Student: A phenylalanine sits in a loop beside an acidic helix on our target, a DUF4365 domain-containing protein from Bacteroidota.

The target sequence is: MEFLGRVGKRKIYYLQVRSHPEWANSLPKNDWIAFTIAHKEDEELIPPIVKKCIDKNVSYTCSSGELADLTEDYFDEEVLWRSIDENEFGNNSILITTAHRDFEEGFWFSSAVAHDDKFDLNQVVCIDATKRNTKVLLIKLIEKINKGWLPPESWLSN

The starting minibinder, 65 residues long, is: EYYRQLLQLLRIAERVLDRRGIDVEEVKSEDERFRYFYEKVENGEATPEEVREFNRIVLEKVEER

In silico complex, binder last:
């Protein structure tokens, strides 16, 4: 897992699932945000990513890529299944899930907007399910956001 | 705090149903079991056990599609 920089005080990490068979071991234990990136060819990786994130007490997930909606659906369904099988409802925070059509807006949301009133979500792990090199894009986007860039309002619509 | 969690779970359940093409208002009208638990969750009156039962019913509807 590689440190890419900070958006404000929030630490940004990067992880490519396909290049590391034990990728989940480096995930944080608590108080973290997952920014996932998955396209159509990456669908088989979504279930294990979802399960490992929830095992590691992810607080907030922001999914992106062609399968952003499907990734959120898998997170939502796993939350419901765990609520049935585990006798912990009512004592823990409920995972918040979002899906983002636009990659840059999704990362901006995960790094600059997602929050919890009770817990300091001080880190984002960018979980890249793709075979593509998104690390360079993320580094440039971190710099752009820190200089005051905001996504266009048209990306935030309906 | 508990009510906030109920509303968050309800939002998740509604999103799951919507993505599977399941119309919540139609299910409420056709399934008294679903309606009973849905309204208890929505009104903040559901016990943790009733929330689990609601979530189980939601997943049953998803599996049927």
């Amino acid at each position: 897992m590689e440190f890419l920089g900070r958006v404000g005080k929030r630490k940004i990490y990067y992880l490519q699932v396909r290049s590391h068979p034990e990728w989940a071991n480096s995930l944080p234990k608590n108080d973290w945000i997952a920014f996932t990136i998955a396209h159509k060819e990456d669908e088989e990786l979504i279930p294990p990513i979802v399960k490992k994130c929830i095992d590691k007490n992810v607080s907030y997930t922001c999914s992106s890529g062609e399968l952003a909606d499907l990734t959120e659906d898998y997170f939502d369904e796993e939350v419901l299944w765990r609520s049935i099988d585990e006798n912990e409802f009512g004592n823990n925070s409920i995972l918040i899930t979002t899906a983002h059509r636009d990659f840059e807006e999704g990362f901006w949301f995960s790094s600059a907007v997602a929050h919890d009133d009770k817990f300091d979500l001080n880190q984002v792990v960018c979980i890249d399910a793709t075979k593509r090199n998104t690390k360079v894009l993320l580094i440039k986007l971190i710099e752009k956001i820190n200089k005051g860039w905001l996504p266009p309002e048209s990306w935030l619509s309906n | 705090e508990y009510y906030r969690q109920l509303l968050q779970l309800l939002r998740i359940a509604e999103r799951v149903l919507d993505r599977r093409g399941i119309d919540v208002e139609e299910v409420k009208s056709e399934d008294e079991r679903f309606r009973y638990f849905y309204e208890k969750v929505e009104n903040g009156e559901a016990t943790p056990e009733e929330v689990r039962e609601f979530n189980r019913i939601v997943l049953e509807k998803v599996e049927e599609r």

How do they meet?

Tutor: Every structure here is predicted, and every binding outcome is computed from those structures rather than measured. That phenylalanine is target F89, touched by binder Y2, Q5, L6, L9 and V51. Farther along binder helix 1, R15, R19 and R20 face the target's acidic E72, D73, D76 and E77. Binder helix 4 lies against target L80, W81 and I84.

Student: What should I expect from V51->A in the binder?

Tutor: Expect roughly unchanged binding. Valine on helix 4 rests against target F89, and the smaller alanine still reaches it, suggesting that the extra bulk is dispensable. Binder Q5 gains a hydrogen bond to the target's G90 backbone, while binder L59 loses touch with target I84. The starting design remains the incumbent, our best so far.

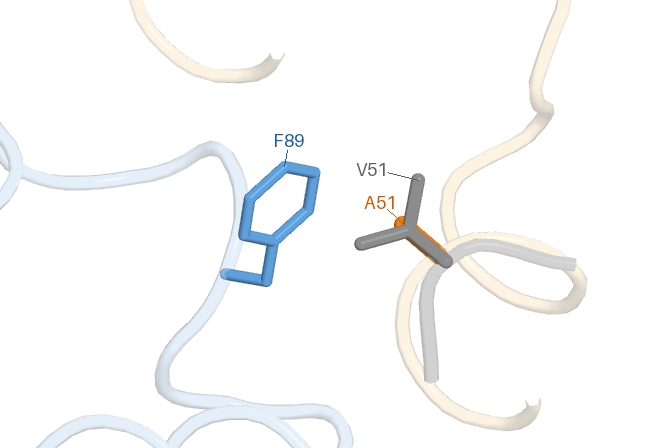
Binder V51->A is shown beside target F89, with the old side chain gray, the new one orange and the target blue. Each close-up shows one of several predicted models, with close polar atoms joined by dashes; a bond that most other predictions lack is treated as absent in the text.

Student: Are R4->Q, A13->R and V62->E tolerated without loss of affinity?

Tutor: No, predicted affinity falls, and the incumbent stays. Binder R4 and V62 have no steady target contact beforehand, and A13 on helix 1 only grazes target L80. A long arginine might crowd that spot, but the new design cannot be placed reliably, and no single change can be blamed.

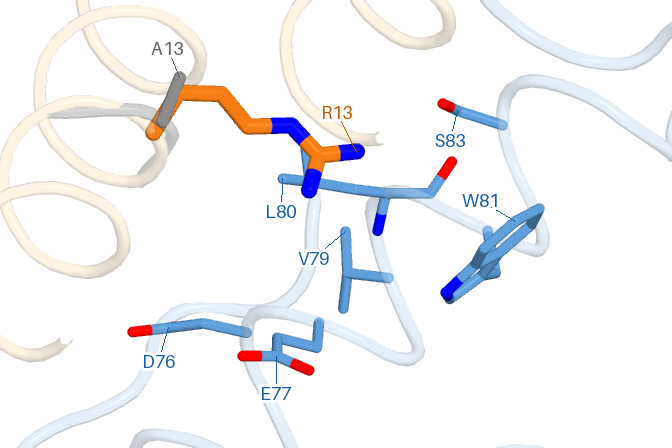
Binder A13->R is laid onto the earlier design's pose, near target E77, L80 and W81.

Student: Do Y2->F, Q5->L and L59->Y improve binding, or are they a liability?

Tutor: Together they are a predicted liability, so they are dropped. In the incumbent, Y2 and Q5 touch target F89, Q5 hydrogen bonds to the target's N92 backbone, and L59 meets target L80, W81 and I84. The changes remove polar groups from helix 1 and add bulk to helix 4. With the resulting pose uncertain, their effects cannot be separated.

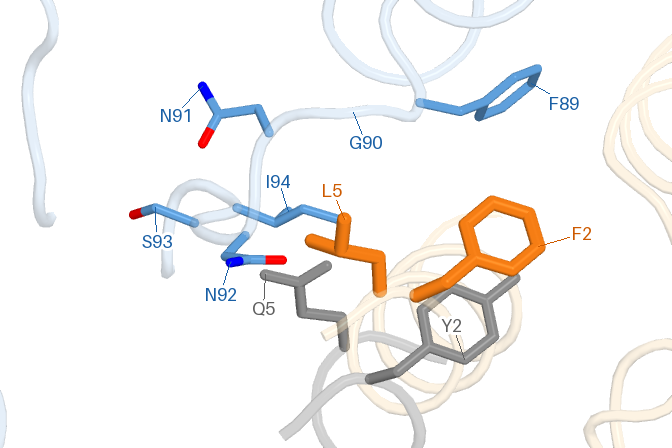
Binder Q5->L and Y2->F appear with target F89, G90, N92 and I94.

Student: What would you expect from I12->V, R15->P and P48->E?

Tutor: Expect weaker binding, likely, so none is kept. Binder I12 lies against target D76 and L80, R15 forms salt bridges with target E72 and D76, and P48 just brushes target F89. No dependable pose emerges afterward. Proline removes a positive charge and may disrupt helix 1, though it is only one suspect.

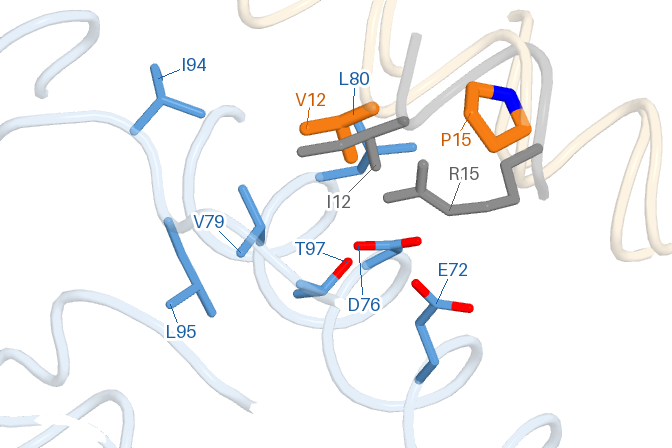
Binder I12->V and R15->P are shown with target E72, D76, L80 and T97.

Student: Can the binder take E1->K, R19->K and L59->S without losing affinity?

Tutor: No, modelled affinity drops, and the incumbent holds. Its E1, in the opening loop, pairs with target K118, and its R19 with target E72. The changes reverse the first charge, shorten the reach of the second, and put a small polar serine opposite hydrophobic target L80, W81 and I84. Any might contribute, and the new arrangement is unresolved.

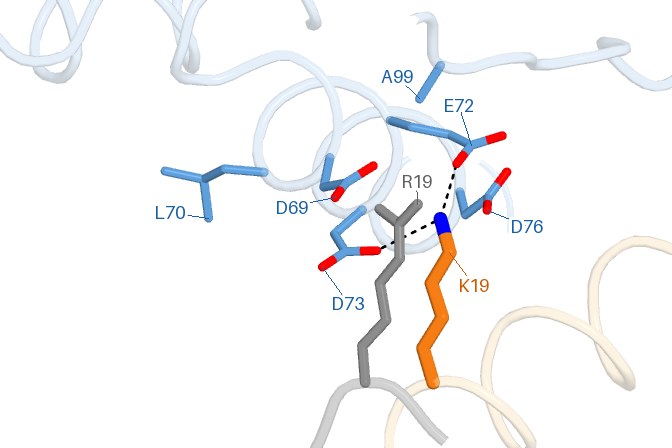
Binder R19->K is shown near target E72, D73 and D76.

Student: Does I12->F alone help binding, or hurt it?

Tutor: It is predicted to hurt, so isoleucine stays. That side chain sits midway along helix 1 against target D76 and L80, whereas the phenylalanine design finds no convincing placement. Both residues are hydrophobic, so I infer that the rigid ring is the wrong size or shape for this space.

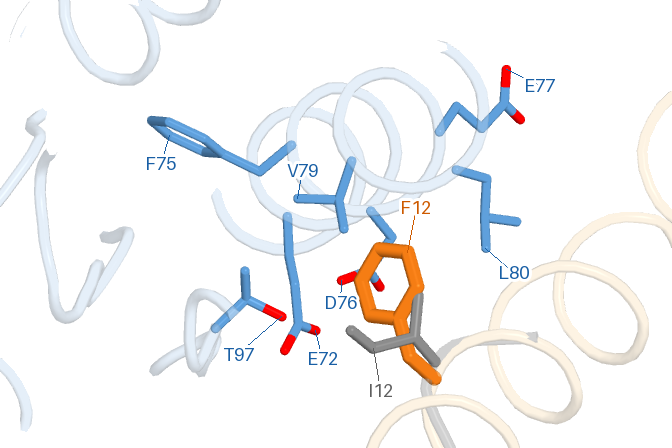
Binder I12->F is overlaid on the earlier design's pose, beside target D76, V79 and L80.

Student: What should happen with Q5->M?

Tutor: Expect about the same binding. Methionine keeps glutamine's contacts with target F89 and I94 but gives up the hydrogen bond to the target's N92 backbone. That bond seems dispensable when a flexible side chain still covers the hydrophobic surface. The incumbent keeps Q5.

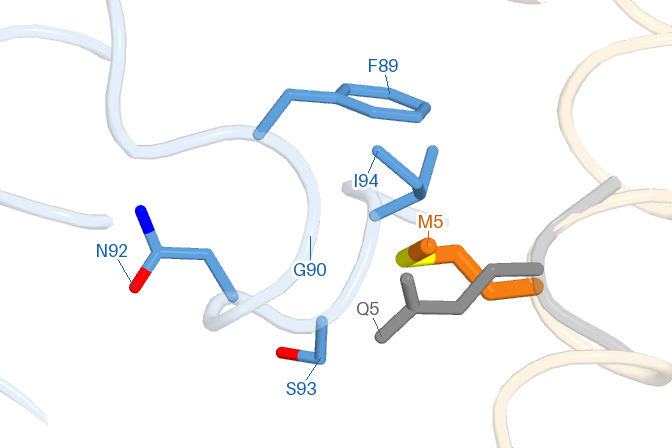
Binder Q5->M appears alongside target F89, N92 and I94.

Student: Is affinity preserved with R15->E, R52->D and R56->W?

Tutor: No, computed affinity declines, and the set is discarded. Binder R15 pairs with target E72 and D76. On helix 4, R52 and R56 lean on target I84, with R52 also hydrogen bonding to target N87. The new design has no trustworthy pose. Repulsion between the added carboxylates and this acidic surface is plausible, though not isolated here.

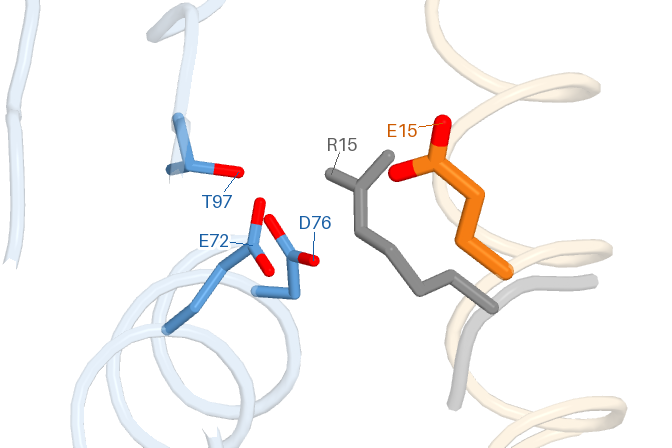
Binder R15->E is shown with target E72, D76 and T97.

Student: Is Y2->R an improvement or a liability?

Tutor: A liability, by prediction, so Y2 stays. Tyrosine at the start of helix 1 rests on target F89, and with arginine the binder's placement becomes uncertain. An aromatic ring probably suits that phenylalanine better than a flexible, charged chain does.

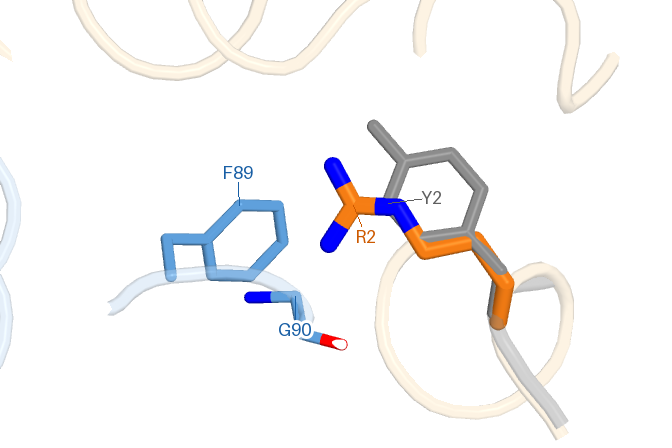
Binder Y2->R is laid onto the earlier design's pose, next to target F89 and G90.

Student: What would you expect if R15->K were applied?

Tutor: Expect stronger binding, probably. Lysine keeps the salt bridges to target E72 and D76 and the hydrogen bond to T97, on a target strand. It loses arginine's packing against E72 but adds a bond to the T97 backbone, while binder Q5 gains one to the target's G90 backbone. The compact ammonium group may fit this polar corner better than arginine's broad tip. This design becomes the incumbent, carrying K15 forward.

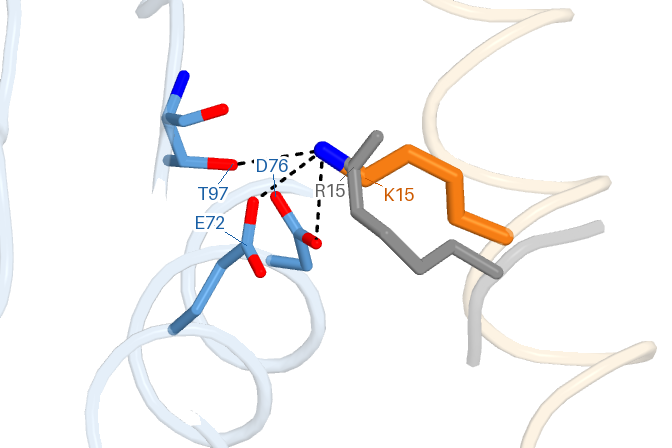
Binder R15->K is shown with target E72, D76 and T97.

Student: Is F37->Y tolerated?

Tutor: Yes, with predicted affinity essentially unchanged. This position on binder helix 3 makes no lasting target contact with either ring, so the added hydroxyl presumably has nothing to offer the interface. The incumbent keeps F37.

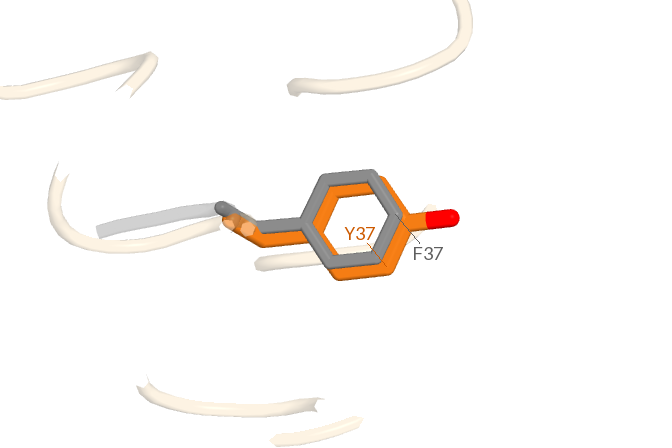
Binder F37->Y is shown with no target residue close enough to draw.

Student: Do L9->I, R20->P and R52->F improve binding, or work against it?

Tutor: They are a large predicted liability and are not kept. In the incumbent, L9 touches target F89, R20 forms a salt bridge with target E77, and R52 lies along target S83 and I84. The changes remove positive charge, alter branching beside F89 and risk distorting helix 1 with proline. No reliable pose shows which matters most.

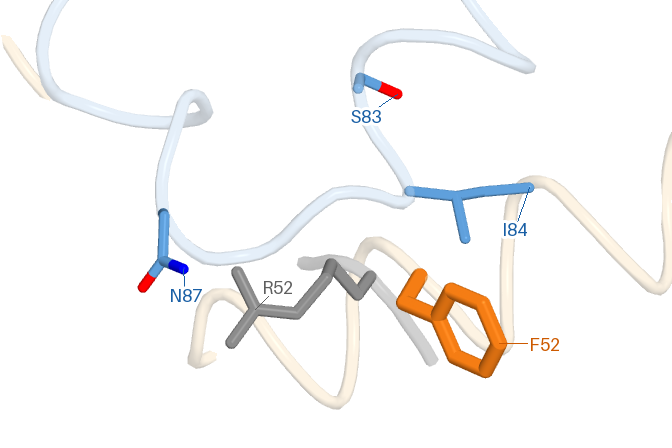
Binder R52->F appears near target S83, I84 and N87.

Student: What should I expect from P48->E by itself?

Tutor: Expect little difference in binding, so the incumbent stands. Proline on helix 4 has no steady contact in the incumbent. Glutamate reaches target F89, while binder R52 slips off target S83. This hints that the earlier loss involving P48->E comes from I12->V or R15->P, although the background differs.

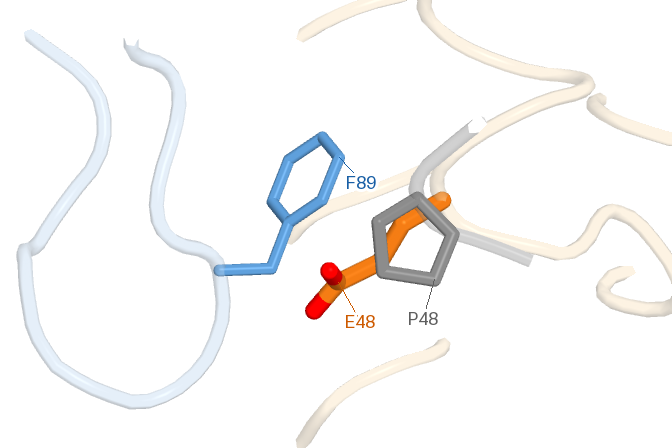
Binder P48->E is shown beside target F89.

Student: Is R56->L tolerated without loss of affinity?

Tutor: Yes, modelled affinity is about level. Leucine touches target I84 as arginine does, suggesting that this contact needs only a stretch of hydrocarbon. Binder R52 again loses contact with target S83, and the change is not adopted.

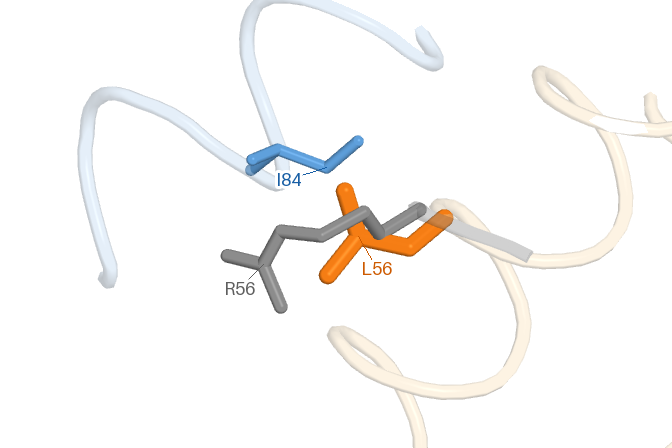
Binder R56->L is shown beside target I84.

Student: Does R56->W improve binding, or is it a liability?

Tutor: Neither; it is predicted to be neutral, and R56 stays. Tryptophan keeps target I84 and also reaches target W81. Binder R52 trades its contact with target S83 for a hydrogen bond to target N87, while binder R4 comes near the like charge of target K118. These gains and costs may cancel.

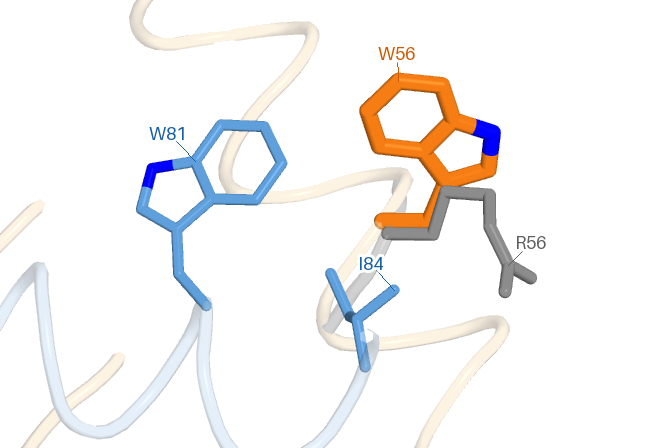
Binder R56->W appears with target W81 and I84.

Student: What would you expect from E1->A, K15->L and R52->F?

Tutor: Expect much weaker binding, leaving the incumbent in place. Its E1 hardly reaches target K118, but K15 bonds to target E72, D76 and T97, and R52 meets target S83 and I84. Leucine cannot make lysine's polar bonds, and R52->F also features in the earlier large loss. Both are suspects, but neither is isolated, and the new pose is uncertain.

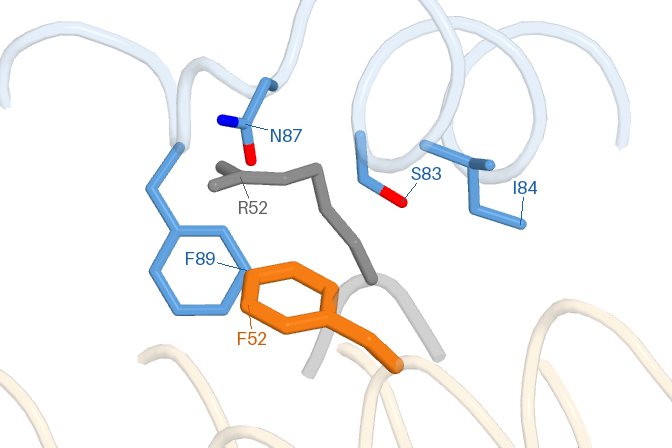
Binder R52->F is shown among target S83, I84, N87 and F89.

Student: Are E1->I, L6->F and L59->R tolerated without loss of affinity?

Tutor: Yes, and predicted affinity even improves greatly, making this the incumbent. Binder I1 has no steady contact where glutamate skims target K118. F6 keeps leucine's contact with target F89, perhaps benefiting from ring against ring. R59 loses target L80 but retains W81 and I84, and arginine can lie favorably against tryptophan.

Elsewhere, binder Y2 gains a hydrogen bond to the target's F89 backbone, L9 meets target S83, and A13 settles against target L80. Binder K15 loses its bond to the target's T97 backbone, and binder V51 and R52 leave target F89 and S83, respectively. The credit belongs to the three changes together.

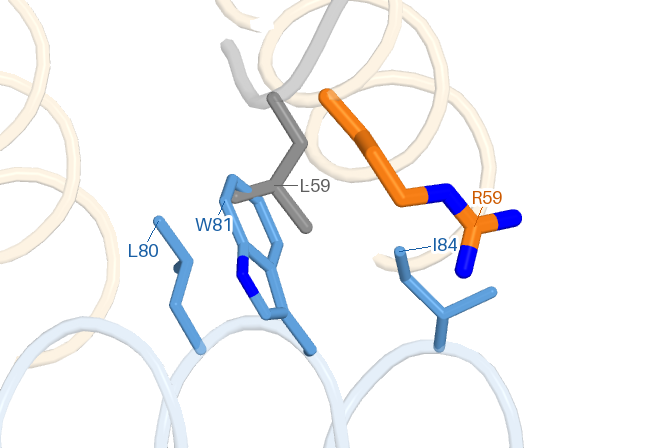
Binder L59->R is shown with target L80, W81 and I84.

Student: Which design is best overall?

Tutor: This one, combining E1->I, L6->F, R15->K and L59->R. It is predicted to bind far better than the start, with a confidently modelled interface.

Its sequence is: IYYRQFLQLLRIAEKVLDRRGIDVEEVKSEDERFRYFYEKVENGEATPEEVREFNRIVREKVEER

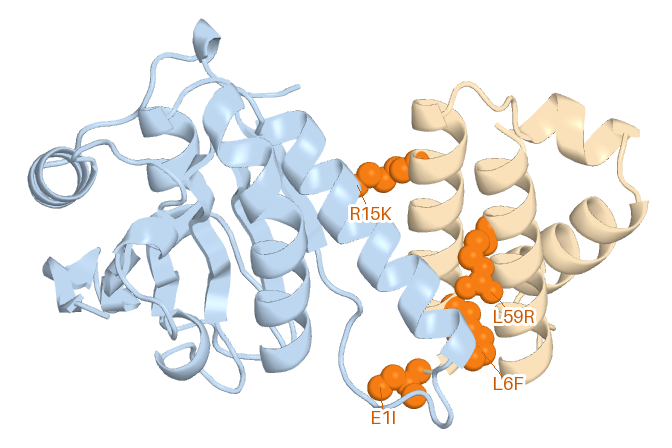
The whole final complex shows the target in pale blue and the binder in pale orange, with side chains that differ from the start as orange spheres.

Student: So what does this target want from a binder?

Tutor: The predictions favor hydrophobic cover for target F89 and I94, with aromatic rings at binder positions 2 and 6, leucine at 9, and glutamine or methionine at 5. They favor aliphatic I12 and V16 and a small A13 against target L80. Positive K15, R19 and R20 answer the target's acidic E72, D73, D76 and E77, with lysine preferred at 15. On helix 4, R52, N55 and R59 gather around target I84, R52 bonds to the target's loop backbone, and V58, R59 and V62 cover target W81.

Binder positions 37, 48, 51 and 56 accept the single changes tried. The predictions argue against phenylalanine at 12 and arginine at 2. Less certainly, since those changes come in groups, they also discourage prolines in helix 1 and removing the positive charge at 15, 20 or 52.